Changes to a minibinder against a Nocardia DUF1877 family protein

The target was a DUF1877 family protein from Nocardia.

Target sequence: MGAVMSFSRVSTAELEMAMRHKDIAEEFLAGYEPSADDPSGYLDKAWGGLNYLLEAAGTGVDLFFTPTPLPIGEYNGWTAQEVARTAEILSKTPFSKLAEHYNGVRMVEAQVYPNLWGDTRNDGLGYLREYYTKLVAVFQHAAEHDAGLLQHFG

Starting binder: MEEEERKELLKYYFRKLINFFKKFSKGNPEIRKKAEELEKYFEKNLDDLDDEKKEISIRMINSMIFLLSISKSSPYIIEKVFEKIEELL

Computed backbone of the complex, before any changes:
């Protein structure tokens, strides 16, 4: 079993409420269901590799730390402004630009989670391409709705 | 939450993070040395944080502990956590 990351669209009002207190965040999350029509924001275990490439490409996108953490440690919040800014950066960053920075040896040496990047039996680059498509889609969709995102580490 | 309770909570989570580094850095004196330097830096700067910054720091440290736990404390993640802690303080 490995650690996964996912994003779910939330309204600005829902996010602001969830950021106030742990008790409020817990109650909101217990009843929260994203729309079935939203694109999947599930990144599986790709989050570490994607963050490594996004940093190497100089995008300024940081999947690990946002200025708006929720009071529950496995969740981060992304405001509508953060979502819109990130969606714009991603729209100008085709996966081919990230792929230029893929280096399985370097990524293994740095032990980028889940540390599968040097094994030629794994299509690590194709795996990252697939989940980058999902990352872009969920940010773009949320931006189109002037919405924020909930980010979960599971 | 009262200012003193928030301060004690921040100390609690920071010590939890430092213990996490010491546990996962067995046999790596460089990581242990960095953890000890961070502990000193935190203790020196704790009183300068206002209540809002203390709350944000508590939440961020909790996220860091979770991220380190699920990532098996990879050197890449450890480096990013050290960088972010220095920005918080």
């Amino acid at each position: 079993m490995g650690a996964v990351m996912s994003f779910s669209r939330v309204s600005t009002a829902e996010l602001e409420m969830a950021m106030r207190h742990k008790d409020i965040a817990e109650e909101f999350l217990a009843g929260y269901e994203p729309s079935a029509d939203d694109p999947s924001g599930y990144l599986d275990k790709a989050w570490g590799g994607l963050n490594y490439l996004l940093e190497a490409a100089g995008t300024g996108v940081d999947l690990f730390f946002t200025p708006t953490p929720l009071p529950i440690g496995e969740y981060n919040g992304w405001t509508a402004q953060e979502v819109a800014r990130t969606a714009e950066i991603l729209s100008k960053t085709p996966f081919s630009k990230l792929a230029e920075h893929y280096n399985g040896v370097r990524m293994v040496e740095a032990q980028v989670y889940p540390n599968l990047w040097g094994d030629t039996r794994n299509d690590g680059l194709g795996y990252l391409r697939e989940y980058y498509t999902k990352l872009v889609a969920v940010f773009q969709h949320a931006a189109e709705h002037d919405a924020g995102l909930l980010q979960h580490f599971g | 939450m009262e200012e003193e309770e928030r301060k004690e909570l921040l100390k609690y989570y920071f010590r939890k993070l430092i213990n996490f580094f010491k546990k996962f850095s067995k046999g790596n004196p460089e990581i242990r040395k960095k953890a000890e330097e961070l502990e000193k830096y935190f203790e020196k700067n704790l009183d300068d944080l206002d209540d809002e910054k203390k709350e944000i720091s508590i939440r961020m440290i909790n996220s860091m502990i979770f991220l380190l736990s699920i990532s098996k404390s990879s050197p890449y993640i450890i480096e990013k956590v050290f960088e972010k802690i220095e920005e918080l303080l």

All structures and binding outcomes here were predicted by computation rather than measured.

The first design carried Ile56His in the binder's third helix, where isoleucine had only grazed the target's Pro69. It ranked higher than the start and became the reference. Histidine just reached the target's Thr68, while binder Lys80 settled against target Glu55 and binder Ser63 lost its hydrogen bond to target Asn76. These small shifts did not clearly explain the gain.

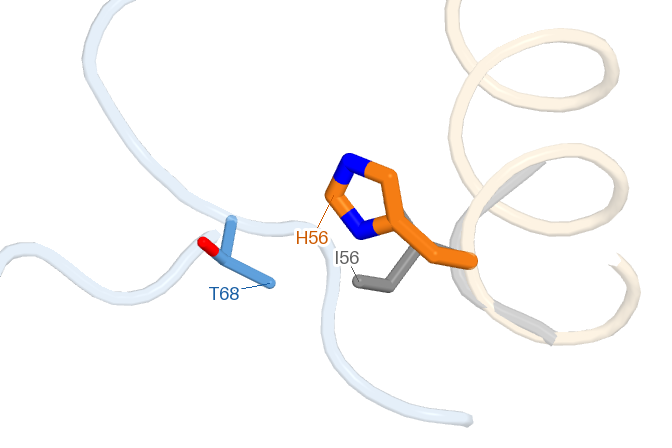
Ile56His near the target's Thr68, with the old side chain gray, the new one orange and target residues blue. Each close-up shows one of several predicted models, with close polar atoms joined by dashes; the description keeps to bonds found in a majority of the models.

Lys84Glu, in the fourth helix, replaced a lysine that lay against the target's Phe65. The design ranked far lower and could not be placed reliably. Glutamate offers less hydrocarbon to an aromatic ring, and its charge may have been unwelcome on this acidic target.

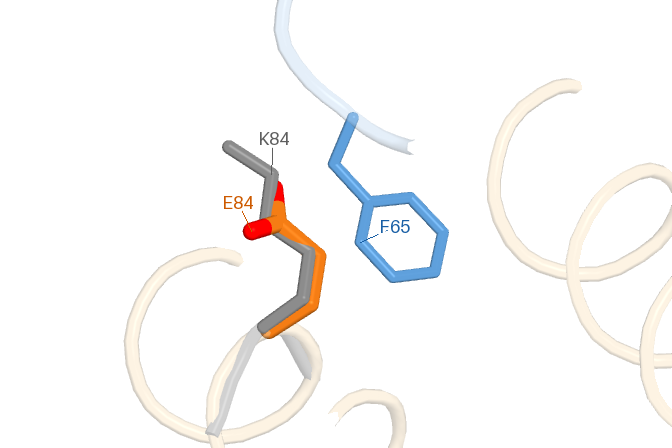
Lys84Glu beside the target's Phe65.

In the third helix, Arg59Tyr exchanged an arginine that hydrogen-bonded to the target's Met19 backbone and stretched along its Pro69, Leu70 and Pro71 loop. This ranked lower, with an uncertain binding mode. Losing the hydrogen bond may have mattered in this setting.

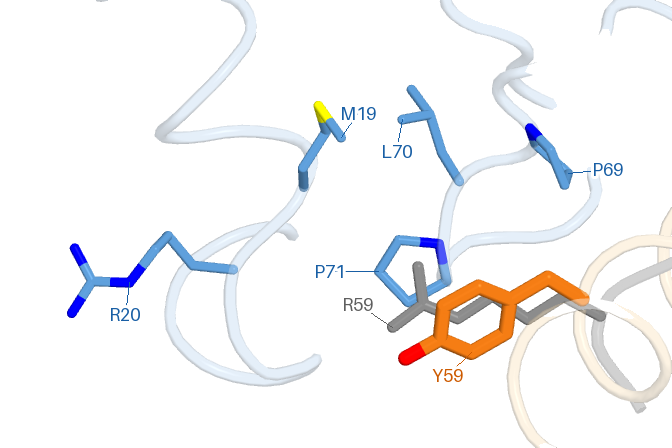
Arg59Tyr with the target's Met19, Arg20 and Pro69 to Pro71.

Leu67Val shortened a third-helix residue nestled among the target's Trp47, Phe64, Phe65 and Phe153. It ranked below the reference, and no dependable complex emerged. Valine probably lacked the reach to fill that aromatic pocket, and it is also less suited to helices.

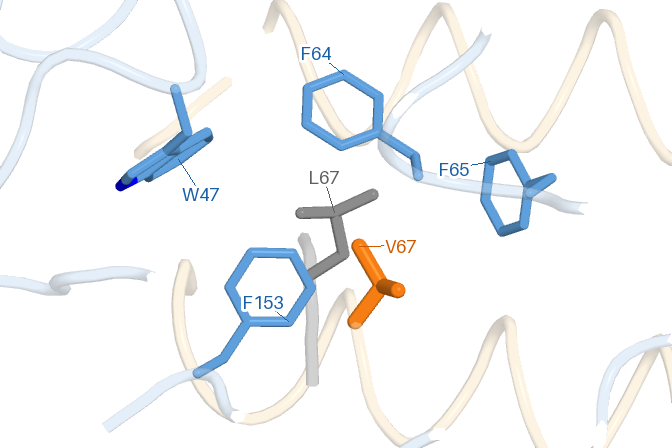
Leu67Val among the target's Trp47, Phe64, Phe65 and Phe153.

Pro75Val + Lys80Asn altered the fourth helix, where proline touched the target's Gln111 and lysine formed a salt bridge with its Glu55. The pair ranked far lower, leaving the docking unresolved. Asparagine cannot keep that salt bridge, a plausible cause, although neither change was tested alone.

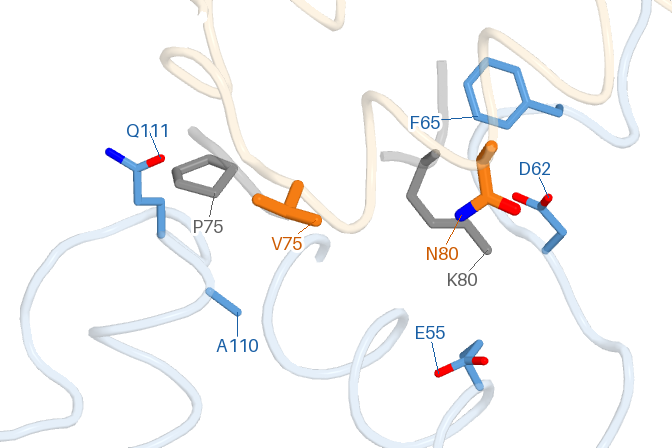
Pro75Val + Lys80Asn near the target's Glu55, Asp62, Phe65, Ala110 and Gln111.

Arg59Pro + Lys80Ile replaced both the arginine bonded to the target's Met19 and the lysine paired with its Glu55. The result ranked far below the reference and had no trustworthy placement. Proline could have disrupted the third helix, and isoleucine offered no charge to the glutamate; either might have sufficed.

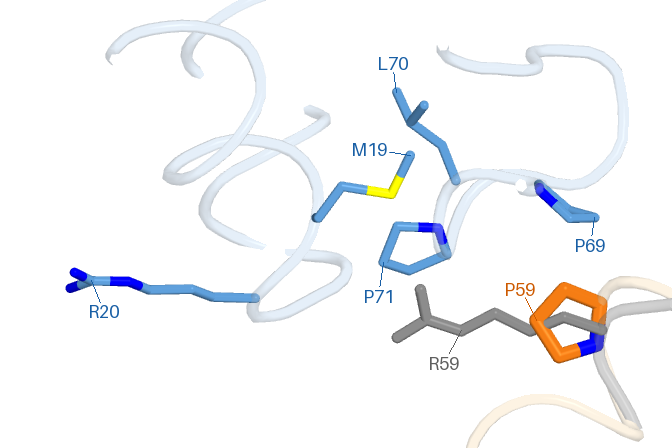
Arg59Pro, laid onto the earlier design's pose, near the target's Met19 and Pro69 to Pro71.

Next came Arg59Ile + Tyr76Phe. The arginine lay along the target's Pro69 loop. The tyrosine, early in the fourth helix, rested against the target's Tyr52, Phe64 and Val112 and hydrogen-bonded with Asn51, Tyr52, Glu55 and, backbone to backbone, Ala110. This design ranked far lower, without a credible complex. Removing the hydroxyl likely broke up the polar network, though the arginine's loss may have contributed.

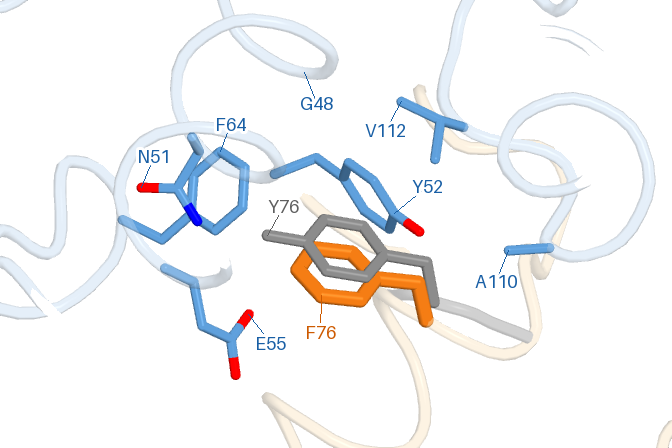
Tyr76Phe, laid onto the earlier design's pose, near the target's Asn51, Tyr52, Glu55 and Phe64.

Phe66His + Lys80Arg changed a third-helix ring touching the target's Glu74 and Phe153, together with the lysine bridged to its Glu55. It ranked higher and took over as the reference. Histidine contacted the target's Gly73 and Glu74 and hydrogen-bonded to the Phe153 backbone. Arginine kept the salt bridge and also leaned on target Phe64, while the bond from binder Ser63 to target Asn76 returned. A polar ring and a broader cation both seemed to suit their sites, so neither could be credited alone.

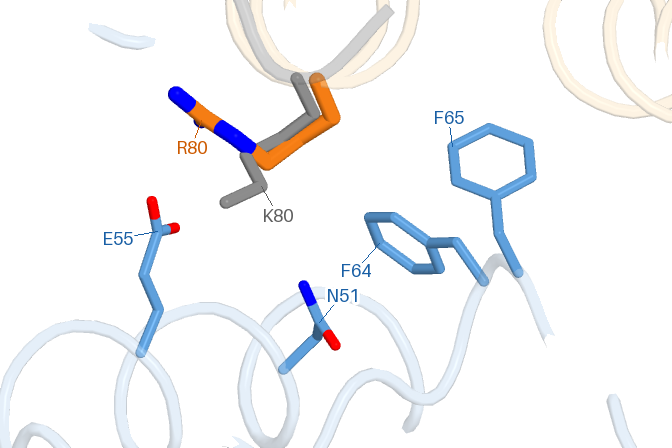
Lys80Arg with the target's Asn51, Glu55, Phe64 and Phe65.

Leu67Tyr + Tyr76Phe substituted the leucine in the target's aromatic pocket and the tyrosine bonded to its Asn51 and Glu55. The combination ranked far lower, and its position on the target was indeterminate. Tyrosine may have crowded the pocket, and the hydroxyl at position 76 was again missing.

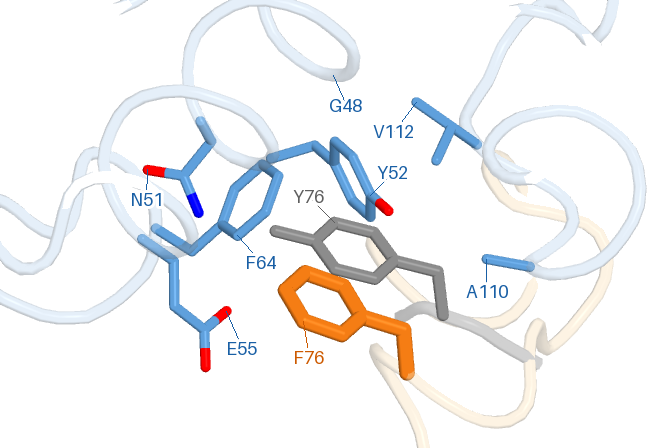
Tyr76Phe near the target's Asn51, Tyr52, Glu55, Phe64 and Val112.

At the start of the fourth helix, Pro75Lys + Ile77Val replaced residues touching the target's Gln111 and Phe64, respectively. Ranking higher, this design became the reference. Lysine lay against the target's Ala110 and Gln111, and its backbone hydrogen-bonded to Gln111. Valine still met Phe64, and binder Tyr76 drew against target Asn51. Proline has no amide hydrogen to donate, so replacing it may have helped, though the valine's share was unknown.

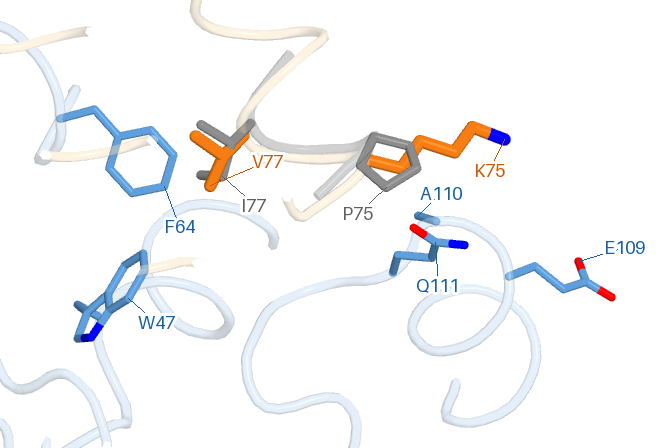
Pro75Lys + Ile77Val near the target's Trp47, Phe64, Ala110 and Gln111.

Lys75Leu then swapped out that lysine beside the target's Ala110 and Gln111. The design ranked about level, and the lysine stayed. Leucine lost Ala110 but kept both the contact and the backbone bond with Gln111, suggesting that the main chain mattered more here than the charge.

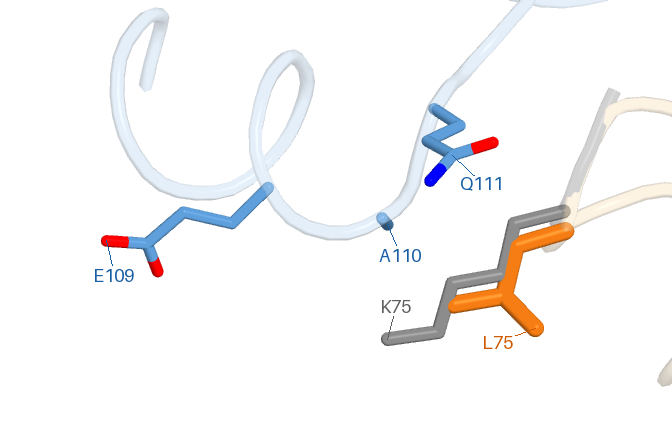
Lys75Leu beside the target's Glu109, Ala110 and Gln111.

Val81Trp enlarged a fourth-helix residue that scarcely reached the target's Phe65. It ranked far lower. Tryptophan did engage Phe65, and binder Ser63 and Tyr76 picked up contacts, but binder His56, Arg59 and Leu67 lost their packing against target Pro69, Leu70 and Phe65, respectively. The bulky ring probably nudged the third helix out of its seat.

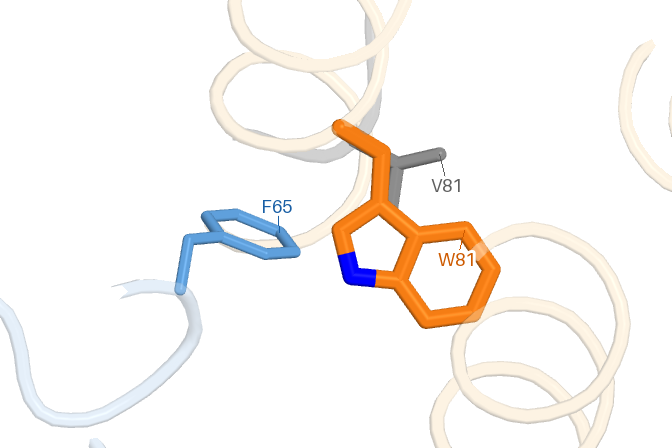
Val81Trp beside the target's Phe65.

Arg59Tyr + Phe82Ile revisited the arginine at the target's Met19 and Pro69 loop, and changed a fourth-helix residue with no consistent target contact. The ranking was essentially unchanged, so the reference stood. Tyrosine covered the target's Pro69, Leu70 and Pro71 without the Met19 bond, and isoleucine stayed clear of the interface. Since Arg59Tyr alone had ranked lower, its cost apparently depended on the surrounding sequence.

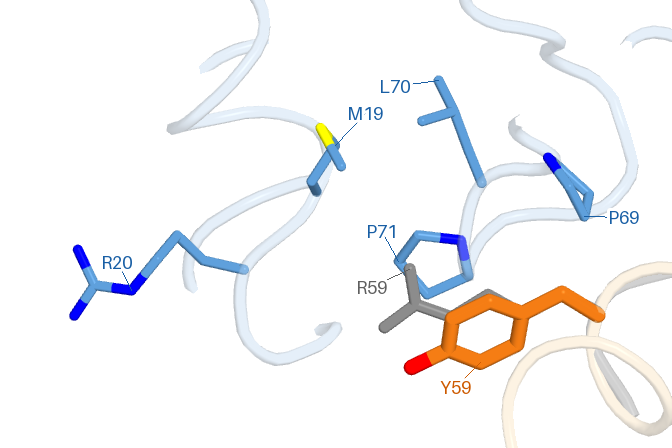
Arg59Tyr against the target's Pro69 to Pro71, near Met19 and Arg20.

Ser71Gln + Val77Gln replaced a third-helix serine that brushed the target's Trp47 and Tyr113 and the valine resting on its Phe64. This ranked far below the reference. Binder Gln71 met target Tyr113, while Gln77 contacted Trp47 instead of Phe64. Longer, polar side chains were likely a poor fit among these aromatic rings, though their effects could not be separated.

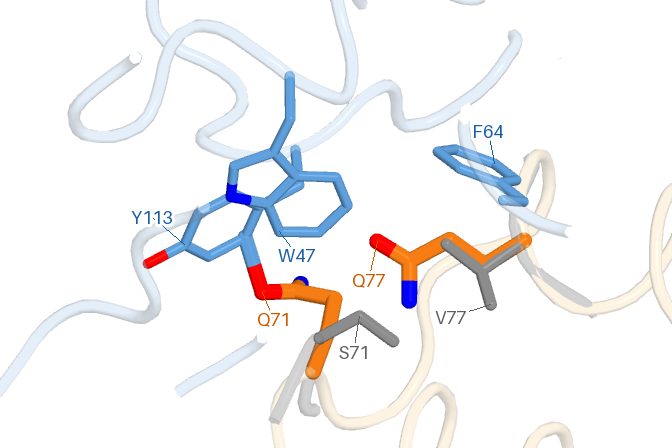
Ser71Gln + Val77Gln among the target's Trp47, Phe64 and Tyr113.

His56Leu + Ile70Arg changed the third helix. Histidine by then touched the target's Pro69 and hydrogen-bonded to its Pro67 backbone, and isoleucine sat against its Ala3 and Phe153. The design ranked much the same and was not carried forward. Leucine retained only Pro69, while arginine kept Ala3 and traded Phe153 for hydrogen bonds to the target's Gly2 and Gly154 backbones. Gains and losses may have cancelled.

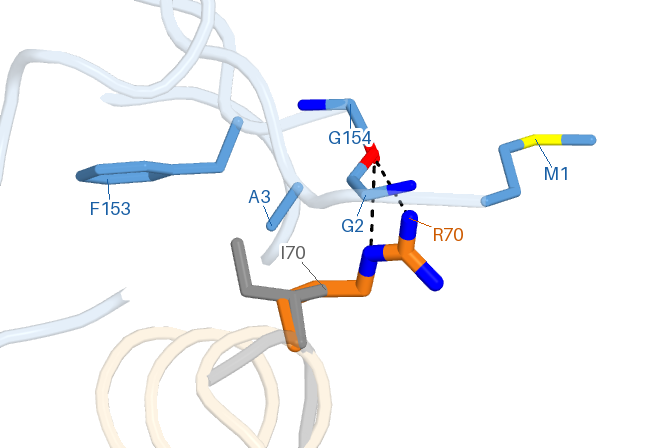
Ile70Arg near the target's Gly2, Ala3, Phe153 and Gly154.

Asn62Leu replaced a third-helix residue in faint contact with the target's Pro71 and Gly73. It ranked higher and became the reference. Leucine touched them just as lightly, but binder Arg59 gained a hydrogen bond to the target's Arg20 backbone. The benefit may have been indirect, since leucine favors helices more than asparagine does.

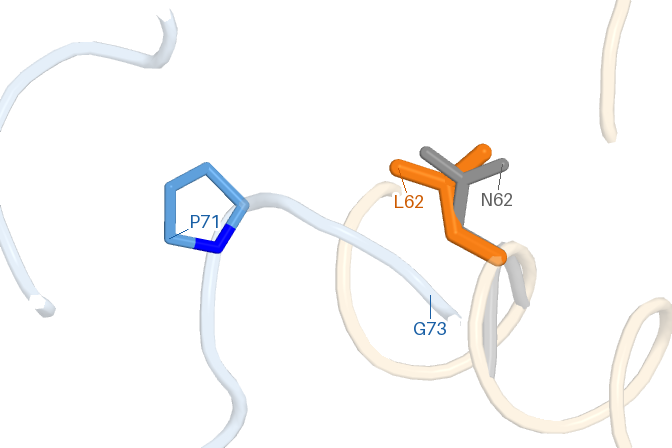
Asn62Leu near the target's Pro71 and Gly73.

The best design overall carried Ile56His + Asn62Leu + Phe66His + Pro75Lys + Ile77Val + Lys80Arg. It ranked far higher than the start, with a confidently predicted interface.

Final binder: MEEEERKELLKYYFRKLINFFKKFSKGNPEIRKKAEELEKYFEKNLDDLDDEKKEHSIRMILSMIHLLSISKSSKYVIERVFEKIEELL

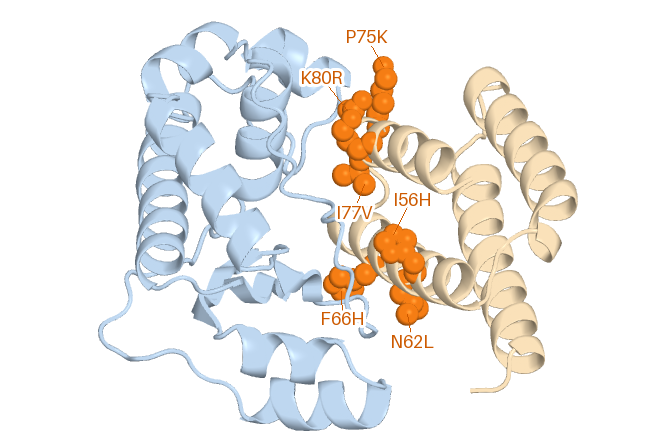
The final complex, with the target pale blue, the binder pale orange and side chains that differ from the start as orange spheres.

The predictions favored a binder that met the target's aromatic patch of Trp47, Phe64, Phe65 and Phe153 with moderately sized nonpolar side chains: Leu67 at the center, Val77 alongside, and the unvaried Met60 and Met64 against Phe65. Around these, they favored Tyr76 for bonding to target Asn51 and Glu55, a cation at 80 to pair with Glu55, and Lys84 over Phe65. Arg59 along the target's Pro69 loop, His66 at its Phe153 backbone and a free backbone amide at 75 completed the preferred interface, with histidine at 56 and leucine at 62 helping less directly.

The predictions argued against valine at 67, tryptophan at 81 and glutamate at 84. On the weaker evidence of paired changes, they also disfavored proline or isoleucine at 59, tyrosine at 67, phenylalanine at 76, an uncharged residue at 80, and glutamines at 71 and 77.